Editing a nanobody against a bacterial carboxymuconolactone decarboxylase-like domain-containing protein

Target sequence: MREVPERFLIFCERHPGLAAAYENLAAECRKAGPLGAKDQALAQLGVAVGAQVEGAVRSQARKALDTGLTPDEIRHAIMLSLTTIGFPRMMLALTWAEDLLVEN

Starting nanobody: QVQLQESGGGVVGPGGSLRLACAFSGRTEDLAISAWFRQTPGEERDFVAAILWSDGKASYGDFVEGRFTITRDNAKNTVNLQMNFLKPEDTADYYCAALDDDDYYGGFDYWGQGTQVTVSS

Co-folded model of the target and the binder:
Amino acid sequence: MREVPERFLIFCERHPGLAAAYENLAAECRKAGPLGAKDQALAQLGVAVGAQVEGAVRSQARKALDTGLTPDEIRHAIMLSLTTIGFPRMMLALTWAEDLLVEN
Amino acid sequence: QVQLQESGGGVVGPGGSLRLACAFSGRTEDLAISAWFRQTPGEERDFVAAILWSDGKASYGDFVEGRFTITRDNAKNTVNLQMNFLKPEDTADYYCAALDDDDYYGGFDYWGQGTQVTVSS
């Protein structure tokens, strides 16, 4: 299977209006309310964890680190999902993010 | 931790050419896609072009119609946009953007500050 980045490139070529509209929508979501960058990153990480999509969890964890959130804060945000999605799904999300959260 | 800096913008007459550059610094080893978008005041962003870091395969927005070429220089950590046959409607702020090699989620992760292109008639 070809990598997701190549599929995205093909999507942008075939549907440049959708690619642009998606970026415009994302920008509007980010400015729609009062949350700062760290709070937005935590909220989006929580959504990604609940959706159980590996790439989304990894992407949102990386974005959270870029805001200055610590690895322990990011782990805590993922662990809060336990009572909503259960232990196996919460642990899977931790597993997906773990190599981004270690310093060695 | 990826920083993007655009350069090469300026003023040019219709039919002229400009070459924009986007320099990447910081943690760049995981980048998968770079792109250019543009925006005129009061309007939404338009997709201009995108390129894969792995093999240089490129895509373009409909309005480009063969006039622009996106390329990458991995040795210099830059992505360039050669813009030929410029028209007044190409006047905009041009932004470079980049996406990590993970799946695309929530839009492009990293953005530059923009560089102004003005095509005056």

The site is helical. One part of the target offers the nonpolar V4, P5, F8 and L9, another Y22, E23 and N24, and a third the positive R58, R62 and K63. The binder meets them with its three CDR loops and some framework. Residues are numbered sequentially along each chain, not by an antibody scheme.

All structures and binding outcomes here are predictions, with no measurements behind them. Each mutant is built on and compared with the parent sequence, the best design up to that point.

Problem: The binder's A32 in CDR1 rests on target P5, while G107 in CDR3 only grazes target Y22, E23 and K63. Is it true that A32G+G107P would leave binding unaffected?

Solution: No, predicted binding rises, and both edits enter the parent sequence. P107 lies against target Y22 and A26, G32 brushes target V4, and binder D30 gains a salt bridge to target R62. Proline may fill space and stiffen the loop, though neither edit is tested alone.

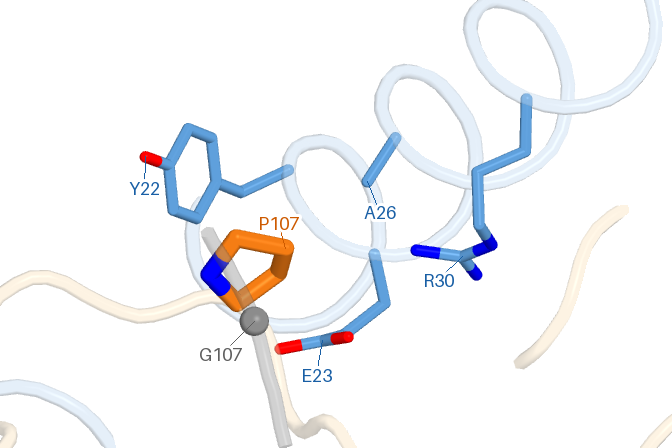
G107P near target Y22, E23, A26 and R30, with the old side chain gray, the new one orange and target residues blue. Dashes in these pictures mark polar contacts in a single prediction; the text counts only contacts that most of the models share.

Problem: The binder's D30 in CDR1 now leans on target R62 and pairs with its charge. Judge the D30Y mutant: does binding drop?

Solution: No, it climbs in the prediction, and D30Y is kept. Tyrosine gives up the salt bridge but stays against R62. An aromatic face probably suits this arginine, which already has an acidic partner in binder D100.

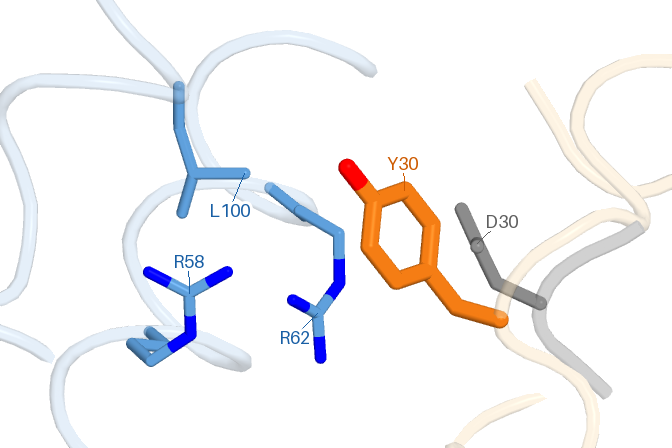
D30Y with target R58, R62 and L100.

Problem: The binder's L52 in CDR2 sits against target V4 and L9. Rank L52F against the parent sequence: which binds more strongly?

Solution: The parent sequence is predicted to bind more strongly. F52 touches the same two residues, so the contacts do not explain the loss; a rigid ring may simply fit less well.

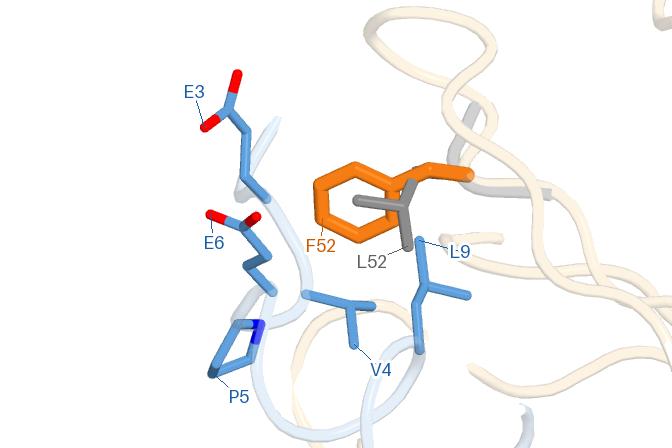
L52F with target V4, P5, E6 and L9.

Problem: Binder L52 still touches target V4 and L9, and Y110 in CDR3 skims target K63 and D66. Does L52M+Y110H leave binding unchanged?

Solution: Yes, computed binding is about the same, and the parent sequence stays. M52 keeps both partners and adds target E6, while H110 has no lasting contact. Flexible methionine seems a fair substitute for leucine.

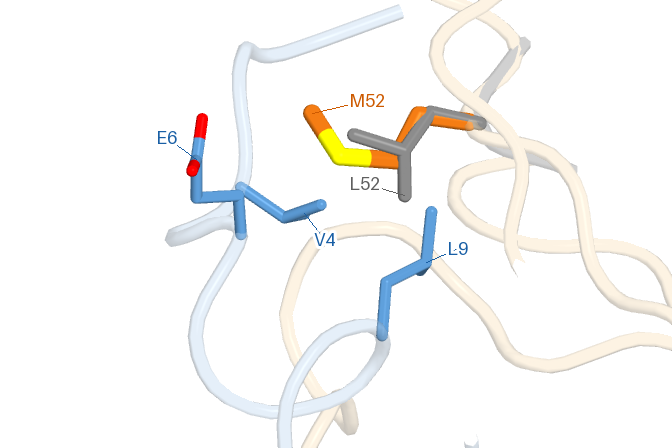
L52M with target V4, E6 and L9.

Problem: The binder's S59 in CDR2 hydrogen-bonds to the backbone of target L9 and touches L9 and E13. Is S59F likely to be harmful to binding?

Solution: No, it is predicted to be neutral and is not kept. The ring spreads across target E6, L9, I10 and E13, perhaps just repaying the lost hydrogen bond.

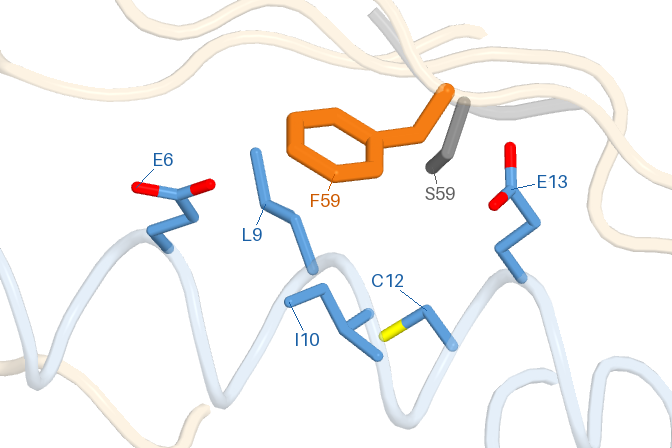
S59F with target E6, L9, I10 and E13.

Problem: Binder Y30 and CDR3's D100 both lie against target R62, D100 with a salt bridge. What does Y30E+D100G do to affinity?

Solution: It lowers predicted affinity. E30 forms a salt bridge to R62, but G100 merely grazes target V4. One charge pair apparently cannot replace both a ring and an acid around this arginine.

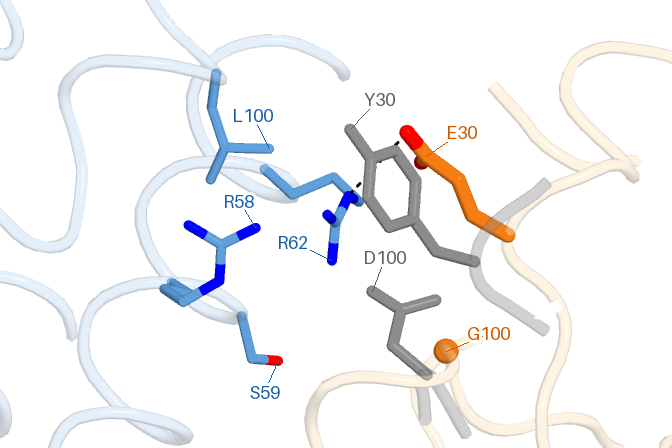
Y30E+D100G with target R58, S59 and R62.

Problem: The binder's L99 in CDR3 hardly reaches target F8. Is it true that L99F would leave binding unaffected?

Solution: No, modelled binding drops. F99 does settle against F8, so the contacts offer no explanation, although the larger ring might crowd its own loop.

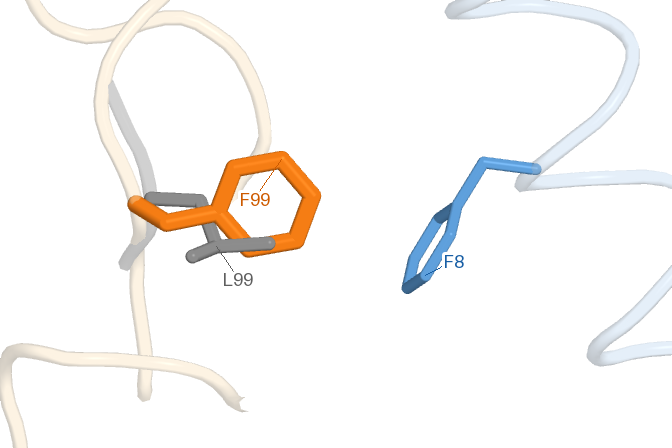
L99F with target F8.

Problem: The binder's I33 in CDR1 touches target V4 and F8, and D100 pairs with target R62. Judge the I33Q+D100Y mutant: does binding drop?

Solution: Yes, it is predicted to drop. Q33 retains only F8. Y100 lies along target S59, R62 and K63 and hydrogen-bonds to D66, but makes no salt bridge. The missing charge, or a polar amide beside F8, could be responsible.

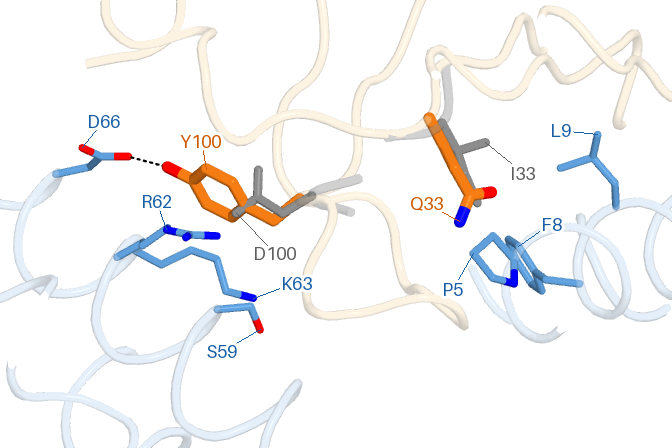
I33Q+D100Y with target F8, S59, R62, K63 and D66.

Problem: In CDR2, binder K57 forms a salt bridge with target E6, and binder S59 bonds to the backbone of target L9. Rank K57Y+S59W against the parent sequence: which binds more strongly?

Solution: The parent sequence does, by a large predicted margin. Y57 touches E6 without a charge pair, while W59 covers target E6, L9, I10 and E13 and hydrogen-bonds to E13. Since phenylalanine is tolerated at 59, the lost lysine or tryptophan's extra bulk are the likely causes.

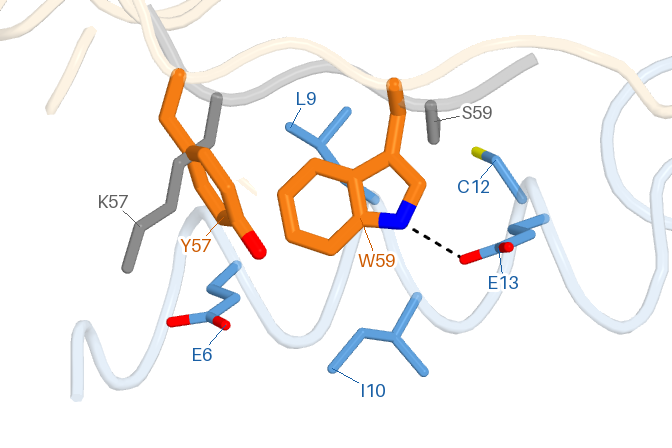
K57Y+S59W with target E6, L9, I10 and E13.

Problem: Binder Y30 rests on target R62, and Y105 in CDR3 lightly touches target F8 and Y22. Does Y30D+Y105F leave binding unchanged?

Solution: No, computed binding goes down. D30 regains its salt bridge to R62, and F105 meets target V4. Undoing the helpful D30Y may be enough to explain this, leaving the effect of Y105F uncertain.

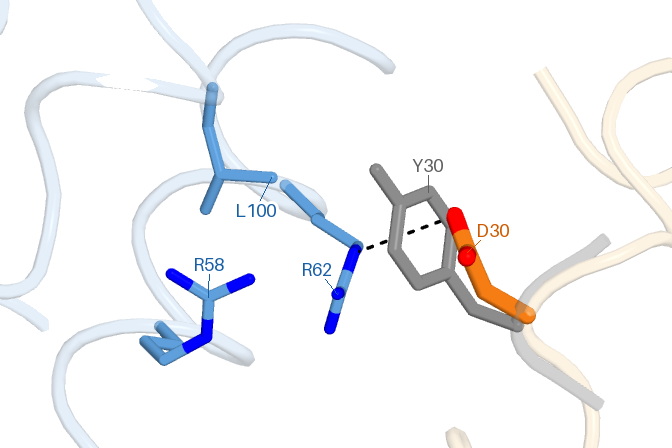
Y30D with target R58, R62 and L100.

Problem: Binder I33 touches target V4 and F8, while CDR3's D103 touches target G55 and hydrogen-bonds to target S59. Is I33M+D103Q likely to be harmful to binding?

Solution: No, the prediction is neutral, and the parent sequence stays. M33 also reaches target L9, and Q103 touches target S59 without the hydrogen bond. Both positions may be tolerant, or a gain may cancel a loss.

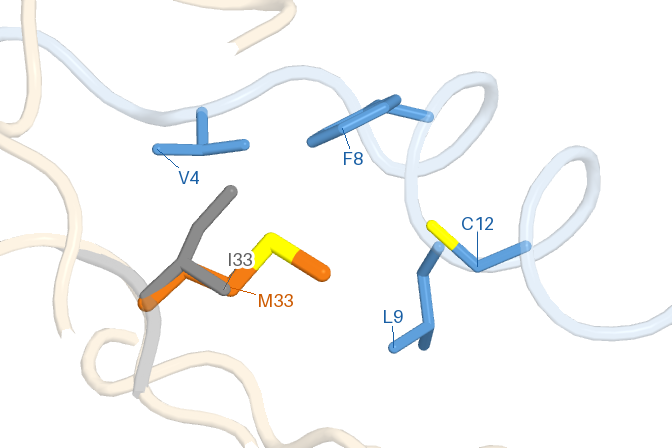
I33M with target V4, F8, L9 and C12.

Problem: Binder L52 touches target V4 and L9. D102 in CDR3 touches target R2 and G55 and forms salt bridges with R58 and R62. What does L52F+D102N do to affinity?

Solution: It lowers predicted affinity sharply. F52 now meets only target P5, and N102 only target R58, with both bridges gone. L52F alone costs less, suggesting that the charge at 102 matters.

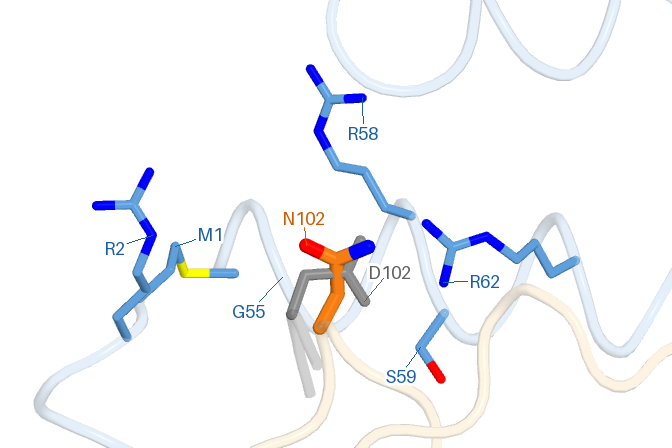
D102N with target R2, G55, R58 and R62.

Problem: Binder D102 bridges target R58 and R62. F108 in CDR3 lies against target F8 and E23, with a backbone hydrogen bond to E23. Is it true that D102H+F108Y would leave binding unaffected?

Solution: No, modelled binding falls steeply. Y108 keeps the old contacts, whereas H102 only touches R58. The lost salt bridges are again the likelier cause.

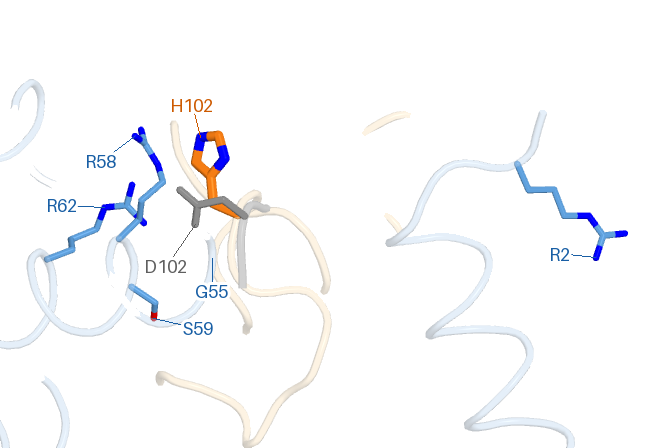
D102H with target R2, G55, R58 and R62.

Problem: Binder F108 still touches target F8 and E23. Judge the mutant with F108Y alone: does binding drop?

Solution: No, it holds steady in the prediction, and the edit is not kept. Y108 retains its hold on E23 but loses F8. The added hydroxyl seems tolerable, which points to D102H for the previous fall.

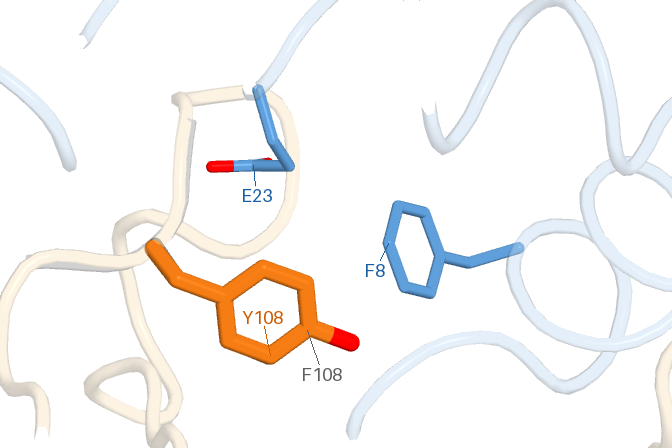
F108Y with target F8 and E23.

Problem: In CDR1, binder R27 touches the like-charged target R62 and forms a salt bridge with target D66, while G32 grazes target V4. Rank R27S+G32R against the parent sequence: which binds more strongly?

Solution: The parent sequence is predicted to be stronger. Neither new residue holds a contact, and binder D103 and D109 lose hydrogen bonds to target S59. Losing the D66 bridge may outweigh the relief from repulsion, or arginine may not suit position 32.

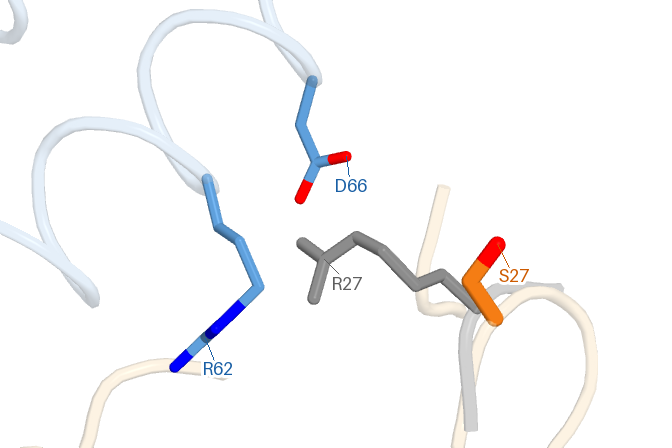
R27S with target R62 and D66.

Problem: Binder I33 touches target V4 and F8, and CDR3's D101 touches target R2 and hydrogen-bonds to its backbone. Does I33A+D101E leave binding unchanged?

Solution: No, predicted binding goes up, and both edits join the parent sequence. A33 only brushes F8 and E101 has no stable contact, so their own contacts do not explain the gain. Binder Y104 now meets target F8 and D103 meets target A56, so CDR3 may sit better, though neither edit can be credited alone.

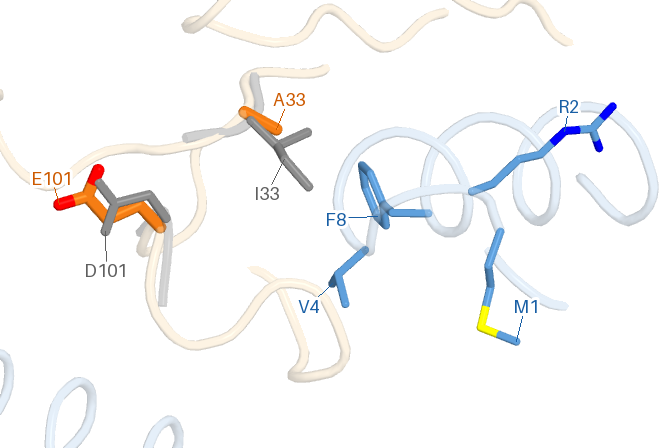
I33A+D101E with target M1, R2, V4 and F8.

Problem: Binder P107 lies against target Y22 and A26, and F108 against target F8 and E23. Is P107Y+F108H likely to be harmful to binding?

Solution: Yes, it is predicted to be harmful. Y107 adds target E23 and a hydrogen bond to target Q44. H108 gains another hydrogen bond to E23 but leaves F8, and framework R45 loses its backbone bond to target N24. The new bonds may not repay the loss of proline's rigidity or of a nonpolar ring.

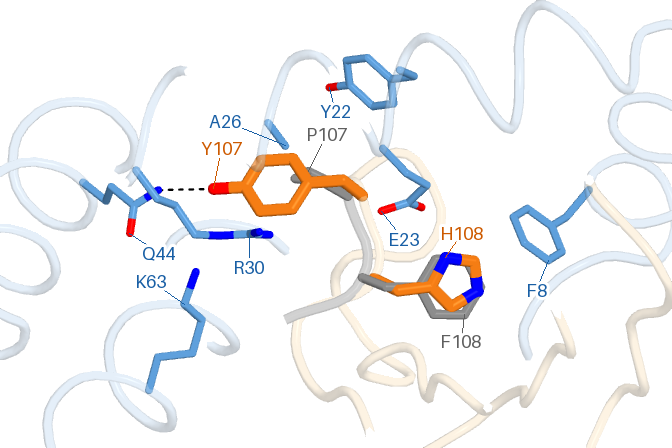
P107Y+F108H with target F8, Y22, E23, A26 and Q44.

The best design overall carries D30Y+A32G+I33A+D101E+G107P and is predicted to bind far better than the start, with a confidently modelled interface.

Final sequence: QVQLQESGGGVVGPGGSLRLACAFSGRTEYLGASAWFRQTPGEERDFVAAILWSDGKASYGDFVEGRFTITRDNAKNTVNLQMNFLKPEDTADYYCAALDEDDYYGPFDYWGQGTQVTVSS

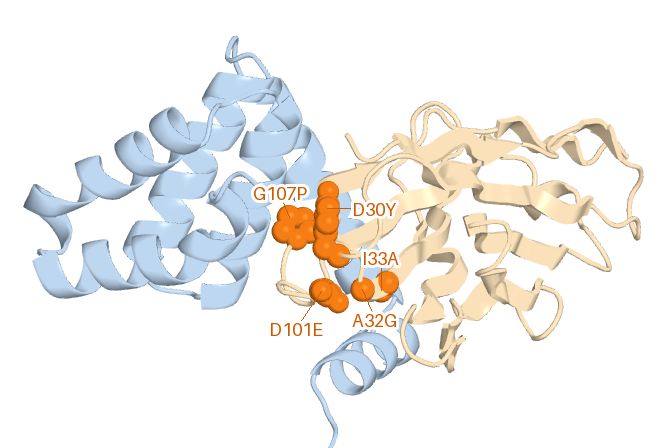
The final complex, with the target pale blue, the binder pale orange and side chains that differ from the start as orange spheres.

Against the target's positive patch, the predictions favor acids in CDR3: above all D102 between R58 and R62, probably D100 beside R62, and the untested D109 facing K63. At binder position 30 they favor tyrosine over an acid.

Against target V4, P5, F8 and L9, they favor leucine or methionine at binder 52, leucine at 99 and small residues at 32 and 33, with Y104 and Y105 covering the patch. Near target Y22, E23 and A26, they favor proline at 107 and phenylalanine or tyrosine at 108. The framework's F37, E44, R45, F47 and W111 also touch the target but are never varied.

The predictions argue against removing the charge at binder 102, placing phenylalanine at 52 or 99, and pairing K57Y with S59W. On this target, extra bulk and added contacts often bring no predicted gain.